# Reshaping a helical minibinder against a PARP15-like protein

The target is a PARP15-like protein mono-ADP-ribosyltransferase from Pteriomorphia, possibly a single domain of it. The site is built mostly from loops, with a helix contributing a threonine and a tyrosine side by side.

Target sequence: MTGSGFDMPSNWAAMDQNENIKIVTLQPADKEYQDVVEDFQTNMAGNYNSIVKMEKIQNRTLQQQYVAKKKSMDSTNTTGTKNERNLWHGTAMEAVDSINTYGFNRSYCGKNAVAYGNGVYFAANPTYSAQAQYARPDPNGNKRMYMCKVLVGEFTKGQGGMKVPPPKPGAAGGHILYDSVVDNPQSPCIFVIFHDTQAYPEYLIVFK

The binder has 70 residues and meets the site with two helices and their connecting loop.

Starting binder: SRRRRRRIYLEKARMYERAAEDSFDYLERLRNGEGDPDADEEYLRELEADANTFAFRARELRRLAERLAQ

Co-folded model of the target and the binder:
Amino acid sequence: MTGSGFDMPSNWAAMDQNENIKIVTLQPADKEYQDVVEDFQTNMAGNYNSIVKMEKIQNRTLQQQYVAKKKSMDSTNTTGTKNERNLWHGTAMEAVDSINTYGFNRSYCGKNAVAYGNGVYFAANPTYSAQAQYARPDPNGNKRMYMCKVLVGEFTKGQGGMKVPPPKPGAAGGHILYDSVVDNPQSPCIFVIFHDTQAYPEYLIVFK
Amino acid sequence: SRRRRRRIYLEKARMYERAAEDSFDYLERLRNGEGDPDADEEYLRELEADANTFAFRARELRRLAERLAQ
């Protein structure tokens, strides 16, 4: 692999050398649009009226940081661990520019719950993320949700007040922590991450 | 098959129950004056509608799972 994980993904629209962020409006005819809609529509199960638009977030710095973290996690975790998942994050209109620019940092948690820890919350099913609590409607009734790549890695049950995941069993000195925490390890619906490089905001869906 | 479908229904029901509970809890906090000062009556109605819809869907999924259990 030439340039390893620092080359632009093959599915990205062209970016100038000094362009760090490019927002690409996807069209219904695009295969990429259709794939995201299929996932969204199937799991929303009729809990929305229409898709207003879909944007693809191309952020060079965030992508490079995410790929580096993914490579590290793939090298460290047990063989066969599914480190990366596609997960959902509903948000208010006011957060979009910050997320596109800086990603999901803990200083911008919005109205997220804290029942499983003080990190950034992602849902396995978009229906949960589409609640007005998270995807707050704007004055025109439009809601916003990201489909994200998230490095969940090896995870355990979360608890209120956690600022980092707990250490893994058997780790000498407690230096090796779980990668994320969840609501229910047997059937996770909610994943909480604690590090900025663990999520990439790939697609923004504006819907009502 | 039947056992797998039942498990899927129960997993979805638990997700919908969690969503309803979280929405009702948030709504209660807002009505007690805790949290978002910009929350208006229309927003509160949407939160309640979310909670009620998800509670209903959870009950329906549990009924379907009961039918599959014999």

All structures and outcomes here are computed rather than measured, with each effect judged by comparing predicted interfaces. Each variant is made from, and compared with, the parent sequence, meaning the best design so far.

## Y43H, L47F, D50Y and F54A

Together, Y43H, L47F, D50Y and F54A are expected to hurt badly. On the binder's second helix, Tyr43 and Asp50 hydrogen-bond to the backbone of target Ala132, Leu47 lies against target Ala132 and Gln133, and Phe54 covers target Thr127 and Gln131. The variant cannot be placed reliably, perhaps because so much of this face changes at once.

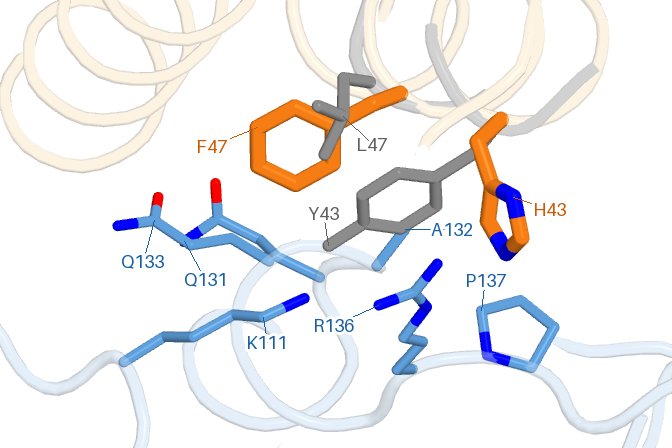
Y43H and L47F overlaid on the parent's pose, with old side chains gray, new ones orange, and target residues, including Ala132, Gln133 and Arg136, blue. The close-ups each come from a single predicted structure, whose polar contacts are dashed; the text goes by what most predictions agree on, which may be fewer bonds.

## A19P, E46D and F54R

A large loss is expected from A19P, E46D and F54R. In the parent, Ala19 sits against target Tyr128, while Glu46 only grazes the site. No dependable arrangement emerges. Proline may distort the first helix, and arginine may replace Phe54's flat ring poorly.

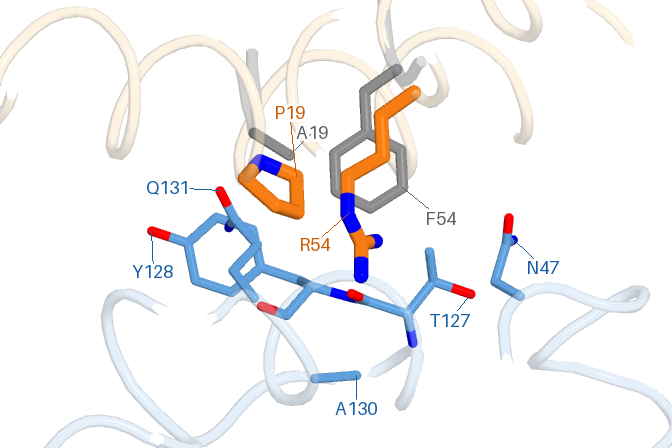
F54R and A19P overlaid on the parent's pose, near target Thr127, Tyr128 and Gln131.

## D22H, Y43Q, F54Y and R57H

Combining D22H, Y43Q, F54Y and R57H is expected to hurt severely. Binder Asp22, Tyr43 and Arg57 normally hydrogen-bond to target Tyr128, Ala132 and Asn47, respectively. Their replacements are polar but may lack the necessary reach or geometry, although the variant's placement is too uncertain to tell.

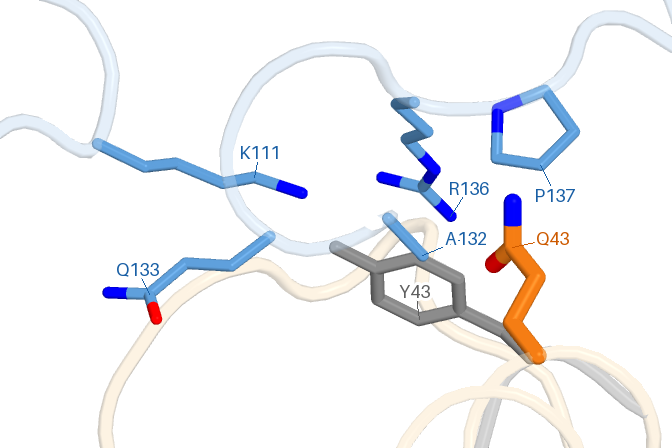
Y43Q superimposed on the parent's pose, beside target Ala132, Gln133 and Arg136.

## M15F, A19L and L47V

M15F, A19L and L47V are expected to help, and this variant becomes the parent sequence. On the first helix, Leu19 reaches target Thr127 and Gln131 as well as Tyr128, which alanine already touched. Binder Phe15 keeps methionine's contact with target Asn125 but trades Cys189 for Thr127. The shorter Val47 only brushes target Ala132.

Elsewhere, binder Arg18, Asp22 and Glu46 gain contacts with target Asp183, Gln133 and Pro137, respectively, while binder Tyr16 leaves target Thr127. Fuller nonpolar coverage of the target helix plausibly explains the gain, though no single change can be credited.

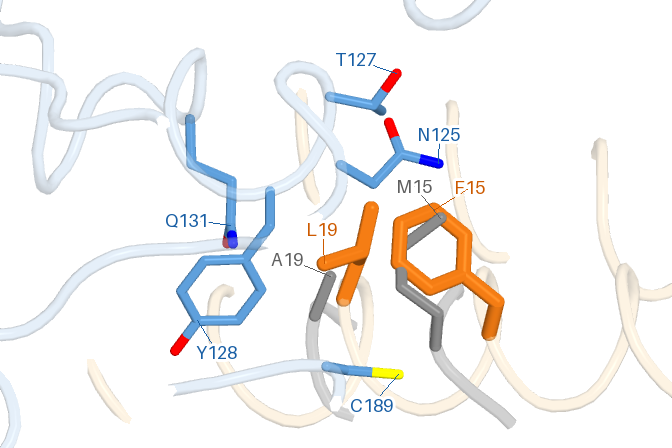
M15F and A19L with target Asn125, Thr127, Tyr128 and Gln131.

## L19R, Y26F, D38N and E46M

L19R, Y26F, D38N and E46M are expected to do considerable harm. In the parent, Tyr26 rests on target Gln133, Glu46 meets target Pro137, and Asp38 skims target Arg136. The new contacts cannot be trusted, but putting a long, charged arginine into Leu19's packed position is a likely cost.

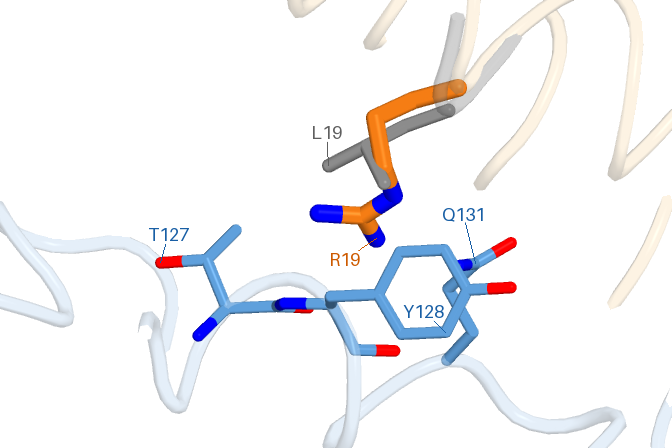
L19R overlaid on the parent's pose, with target Thr127, Tyr128 and Gln131.

## F15T, Y16L, P37S and D50A

The set F15T, Y16L, P37S and D50A is expected to hurt greatly. It removes Phe15's ring and the groups through which binder Tyr16 and Asp50 hydrogen-bond to target Asn47 and Ala132. Pro37, in the binder's loop, has no lasting contact. The combined losses may explain why no convincing complex forms.

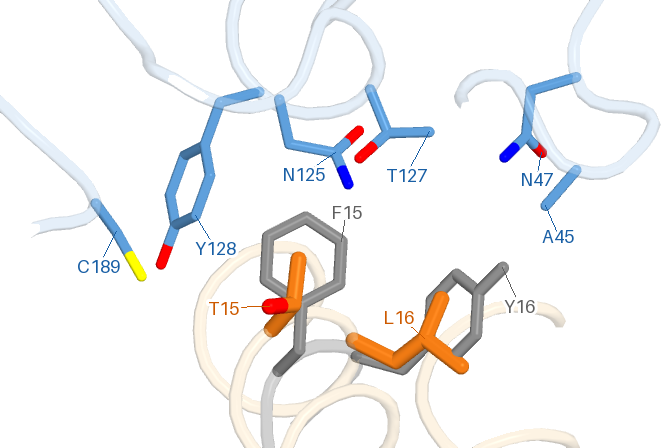
F15T and Y16L near target Asn47, Asn125 and Thr127.

## Y16L, L19D, D22T and R57Q

Heavy damage is expected from Y16L, L19D, D22T and R57Q. Binder Tyr16 and Arg57, the partners of target Asn47, are replaced along with Asp22, which bonds to target Tyr128 and Gln133. Placement becomes unreliable. Aspartate in Leu19's place may add the cost of stripping water from a charge.

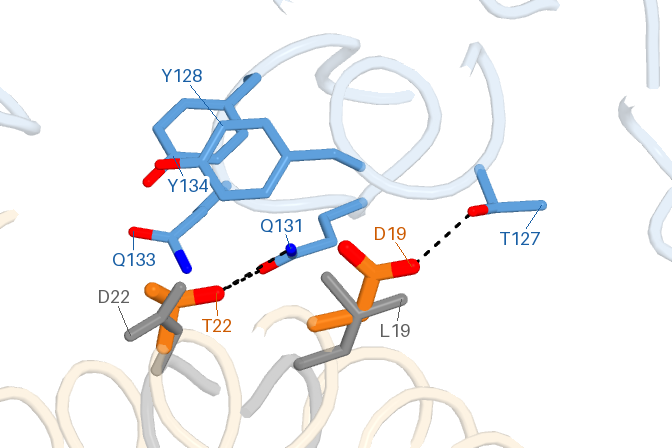
L19D and D22T beside target Tyr128, Gln131 and Gln133.

## F15H, L19V and D50N

F15H, L19V and D50N are expected to hurt markedly. The model offers no secure contacts, so the reasons are inferred. Histidine is more polar than Phe15, valine may fall short of the target helix, and asparagine may alter Asp50's bond to the target backbone.

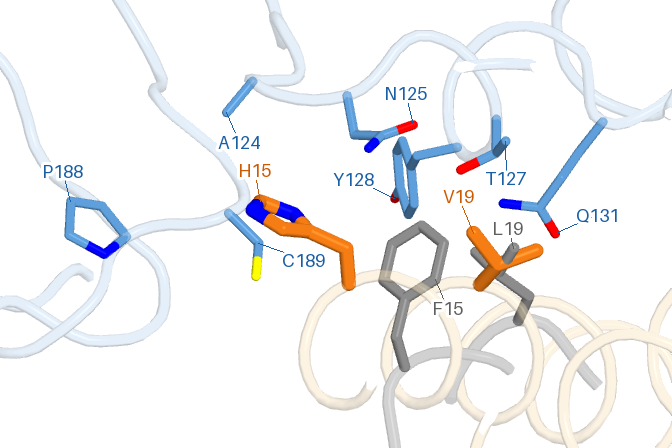
F15H and L19V with target Asn125, Thr127 and Tyr128.

## L19F, D22L and Y43V

With L19F, D22L and Y43V, the design is expected to suffer badly. Leucine and valine cannot reproduce the side-chain hydrogen bonds of binder Asp22 and Tyr43, and phenylalanine may be too bulky where Leu19 fits. The binder finds no well-defined position.

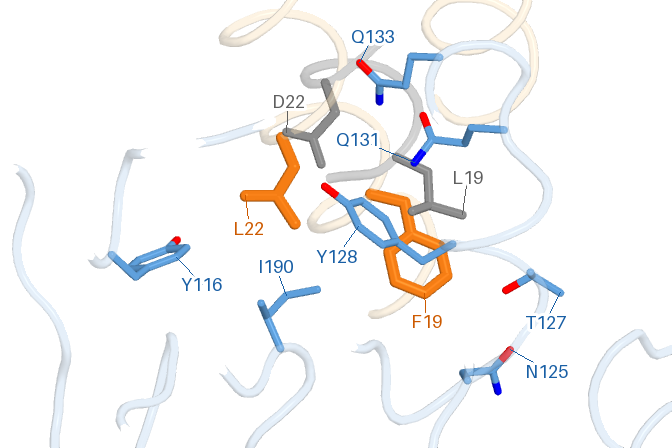
L19F and D22L near target Thr127, Tyr128 and Gln133.

## R14E, F24R, Y26M and E46A

R14E, F24R, Y26M and E46A are expected to help, and all pass into the parent sequence. Binder positions 14 and 24 make no persistent contact before or after. Met26 lies against target Gln133 as tyrosine did, and Ala46 largely withdraws from target Pro137.

Nearby, binder Asp40 gains a salt bridge to target Arg136, Val47 settles onto target Ala132, and Tyr43 gives up its bond and packing with target Ala132 to lie against Gln133. The benefit may therefore come indirectly, through this resettling.

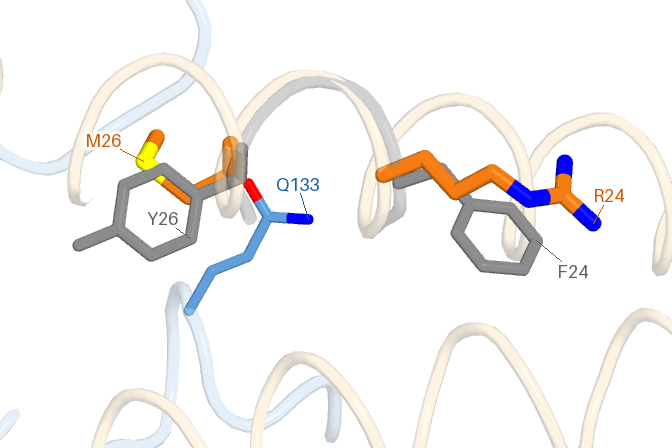
Y26M and F24R, shown with target Gln133.

## R18S, L19A and D38E

R18S, L19A and D38E are expected to hurt sharply. In the parent, Arg18 hydrogen-bonds to target Tyr116 and pairs with target Asp183, while Asp38 makes a backbone hydrogen bond with target Arg136. The variant has no trustworthy placement. Shortening binder positions 18 and 19 together may leave the first helix poorly supported.

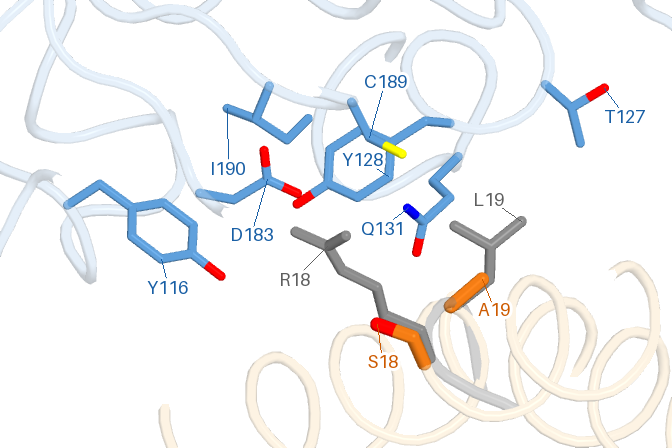
R18S and L19A laid onto the parent's pose, near target Tyr116, Tyr128 and Asp183.

## Y16S, L19F and F54E

A major setback is expected from Y16S, L19F and F54E. Serine probably cannot reach target Asn47 as Tyr16 does, phenylalanine may crowd Leu19's space, and glutamate brings charge where Phe54 covers target Thr127. The predicted complex is too uncertain to separate these possibilities.

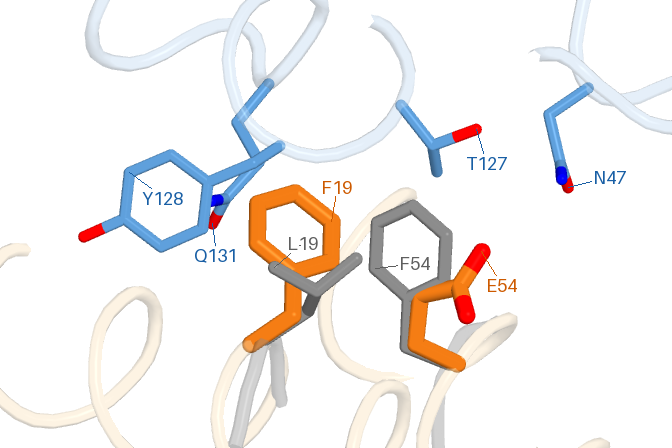
L19F and F54E overlaid on the parent's pose, with target Asn47, Thr127 and Tyr128.

## Y16N, R18Y, D38Y and F54S

Y16N, R18Y, D38Y and F54S are expected to hurt substantially. Binder Asn16 and Ser54 lose hold of target Asn47 and Thr127. Tyr18 swaps arginine's polar bonds for packing against target Tyr116 and Tyr128, and Tyr38 swaps a backbone bond for packing against target Glu94 and Arg136.

Binder Leu19 also leaves target Thr127, Asp22 loses its bond to target Gln133, and Asp40 loses its salt bridge. The new aromatic contacts apparently cannot compensate.

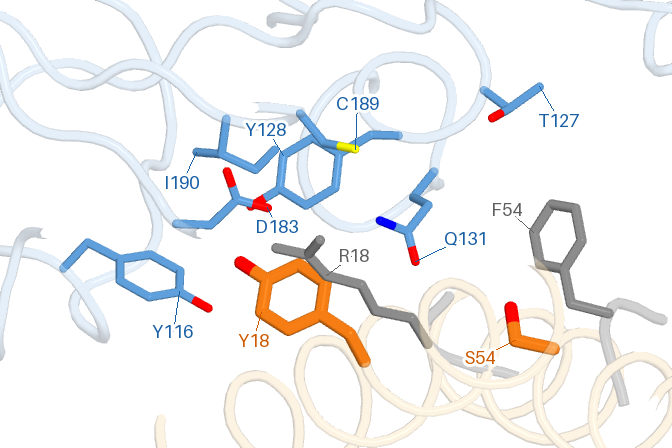
R18Y and F54S with target Tyr116, Thr127, Tyr128 and Asp183.

## R18M, L44K and R57K

R18M, L44K and R57K are expected to make little difference, so the parent sequence stays. Binder Lys57 preserves the hydrogen bond to target Asn47, and position 44 remains off the interface. Met18 gives up target Tyr116 and Asp183 to lean on Tyr128, suggesting that Arg18's polar bonds are replaceable in this setting.

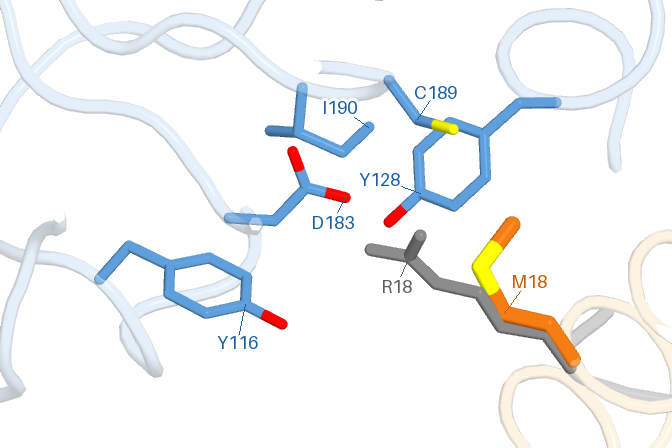
R18M beside target Tyr116, Tyr128 and Asp183.

## Y16H, A39S and V47A

Y16H, A39S and V47A are expected to hurt a great deal. Binder His16 scarcely reaches target Asn47, Ala47 keeps only a glancing contact with target Ala132, and Ser39 loses alanine's faint touch on target Arg136.

Binder Phe15, Tyr43 and Ala46 gain packing, but hydrogen bonds vanish from Asp22 to target Tyr128 and Gln133, and from binder Ser23 to target Gln131. Those polar losses probably outweigh the gains.

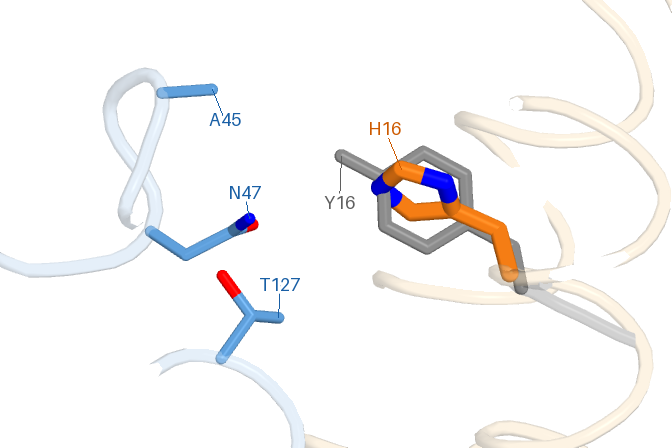
Y16H near target Ala45, Asn47 and Thr127.

## What this target wants

The best design carries R14E, M15F, A19L, F24R, Y26M, E46A and L47V. It is predicted to be far better than the start, with a confidently modelled interface.

Final binder: SRRRRRRIYLEKAEFYERLAEDSRDMLERLRNGEGDPDADEEYLRAVEADANTFAFRARELRRLAERLAQ

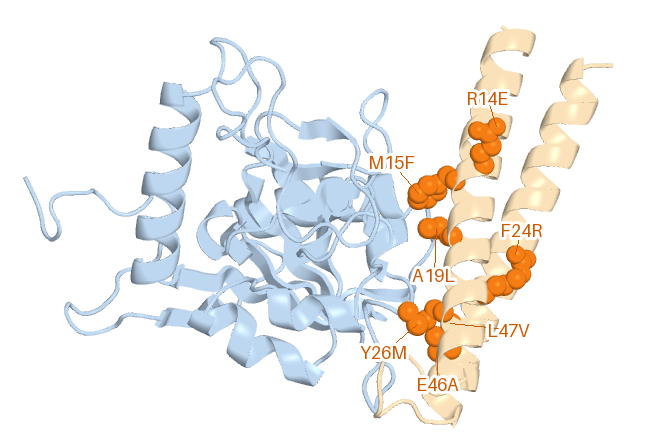
The final complex, with the target pale blue, the binder pale orange, and side chains that differ from the start as orange spheres.

Because the changes came in groups, preferences at single positions are inferences. The predictions favor nonpolar cover around target Thr127 and Tyr128, from phenylalanines at binder positions 15 and 54 and leucine at 19. Binder Met26, Tyr43 and Val47 extend that packing around target Ala132 and Gln133.

They also favor polar side chains with suitable reach: binder Tyr16 and arginine or lysine at 57 for target Asn47, Asp22 for target Tyr128, Ser23 for target Gln131, and Tyr43 and Asp50 for the target backbone. Aspartates at 36, 38 and 40 in the binder's loop engage target Arg136, while binder position 18 appears to accept arginine or methionine.

The predictions disfavor combinations that replace Leu19, shrink the aromatics at binder positions 15, 16, 43 or 54, or remove Asp22 or Asp50.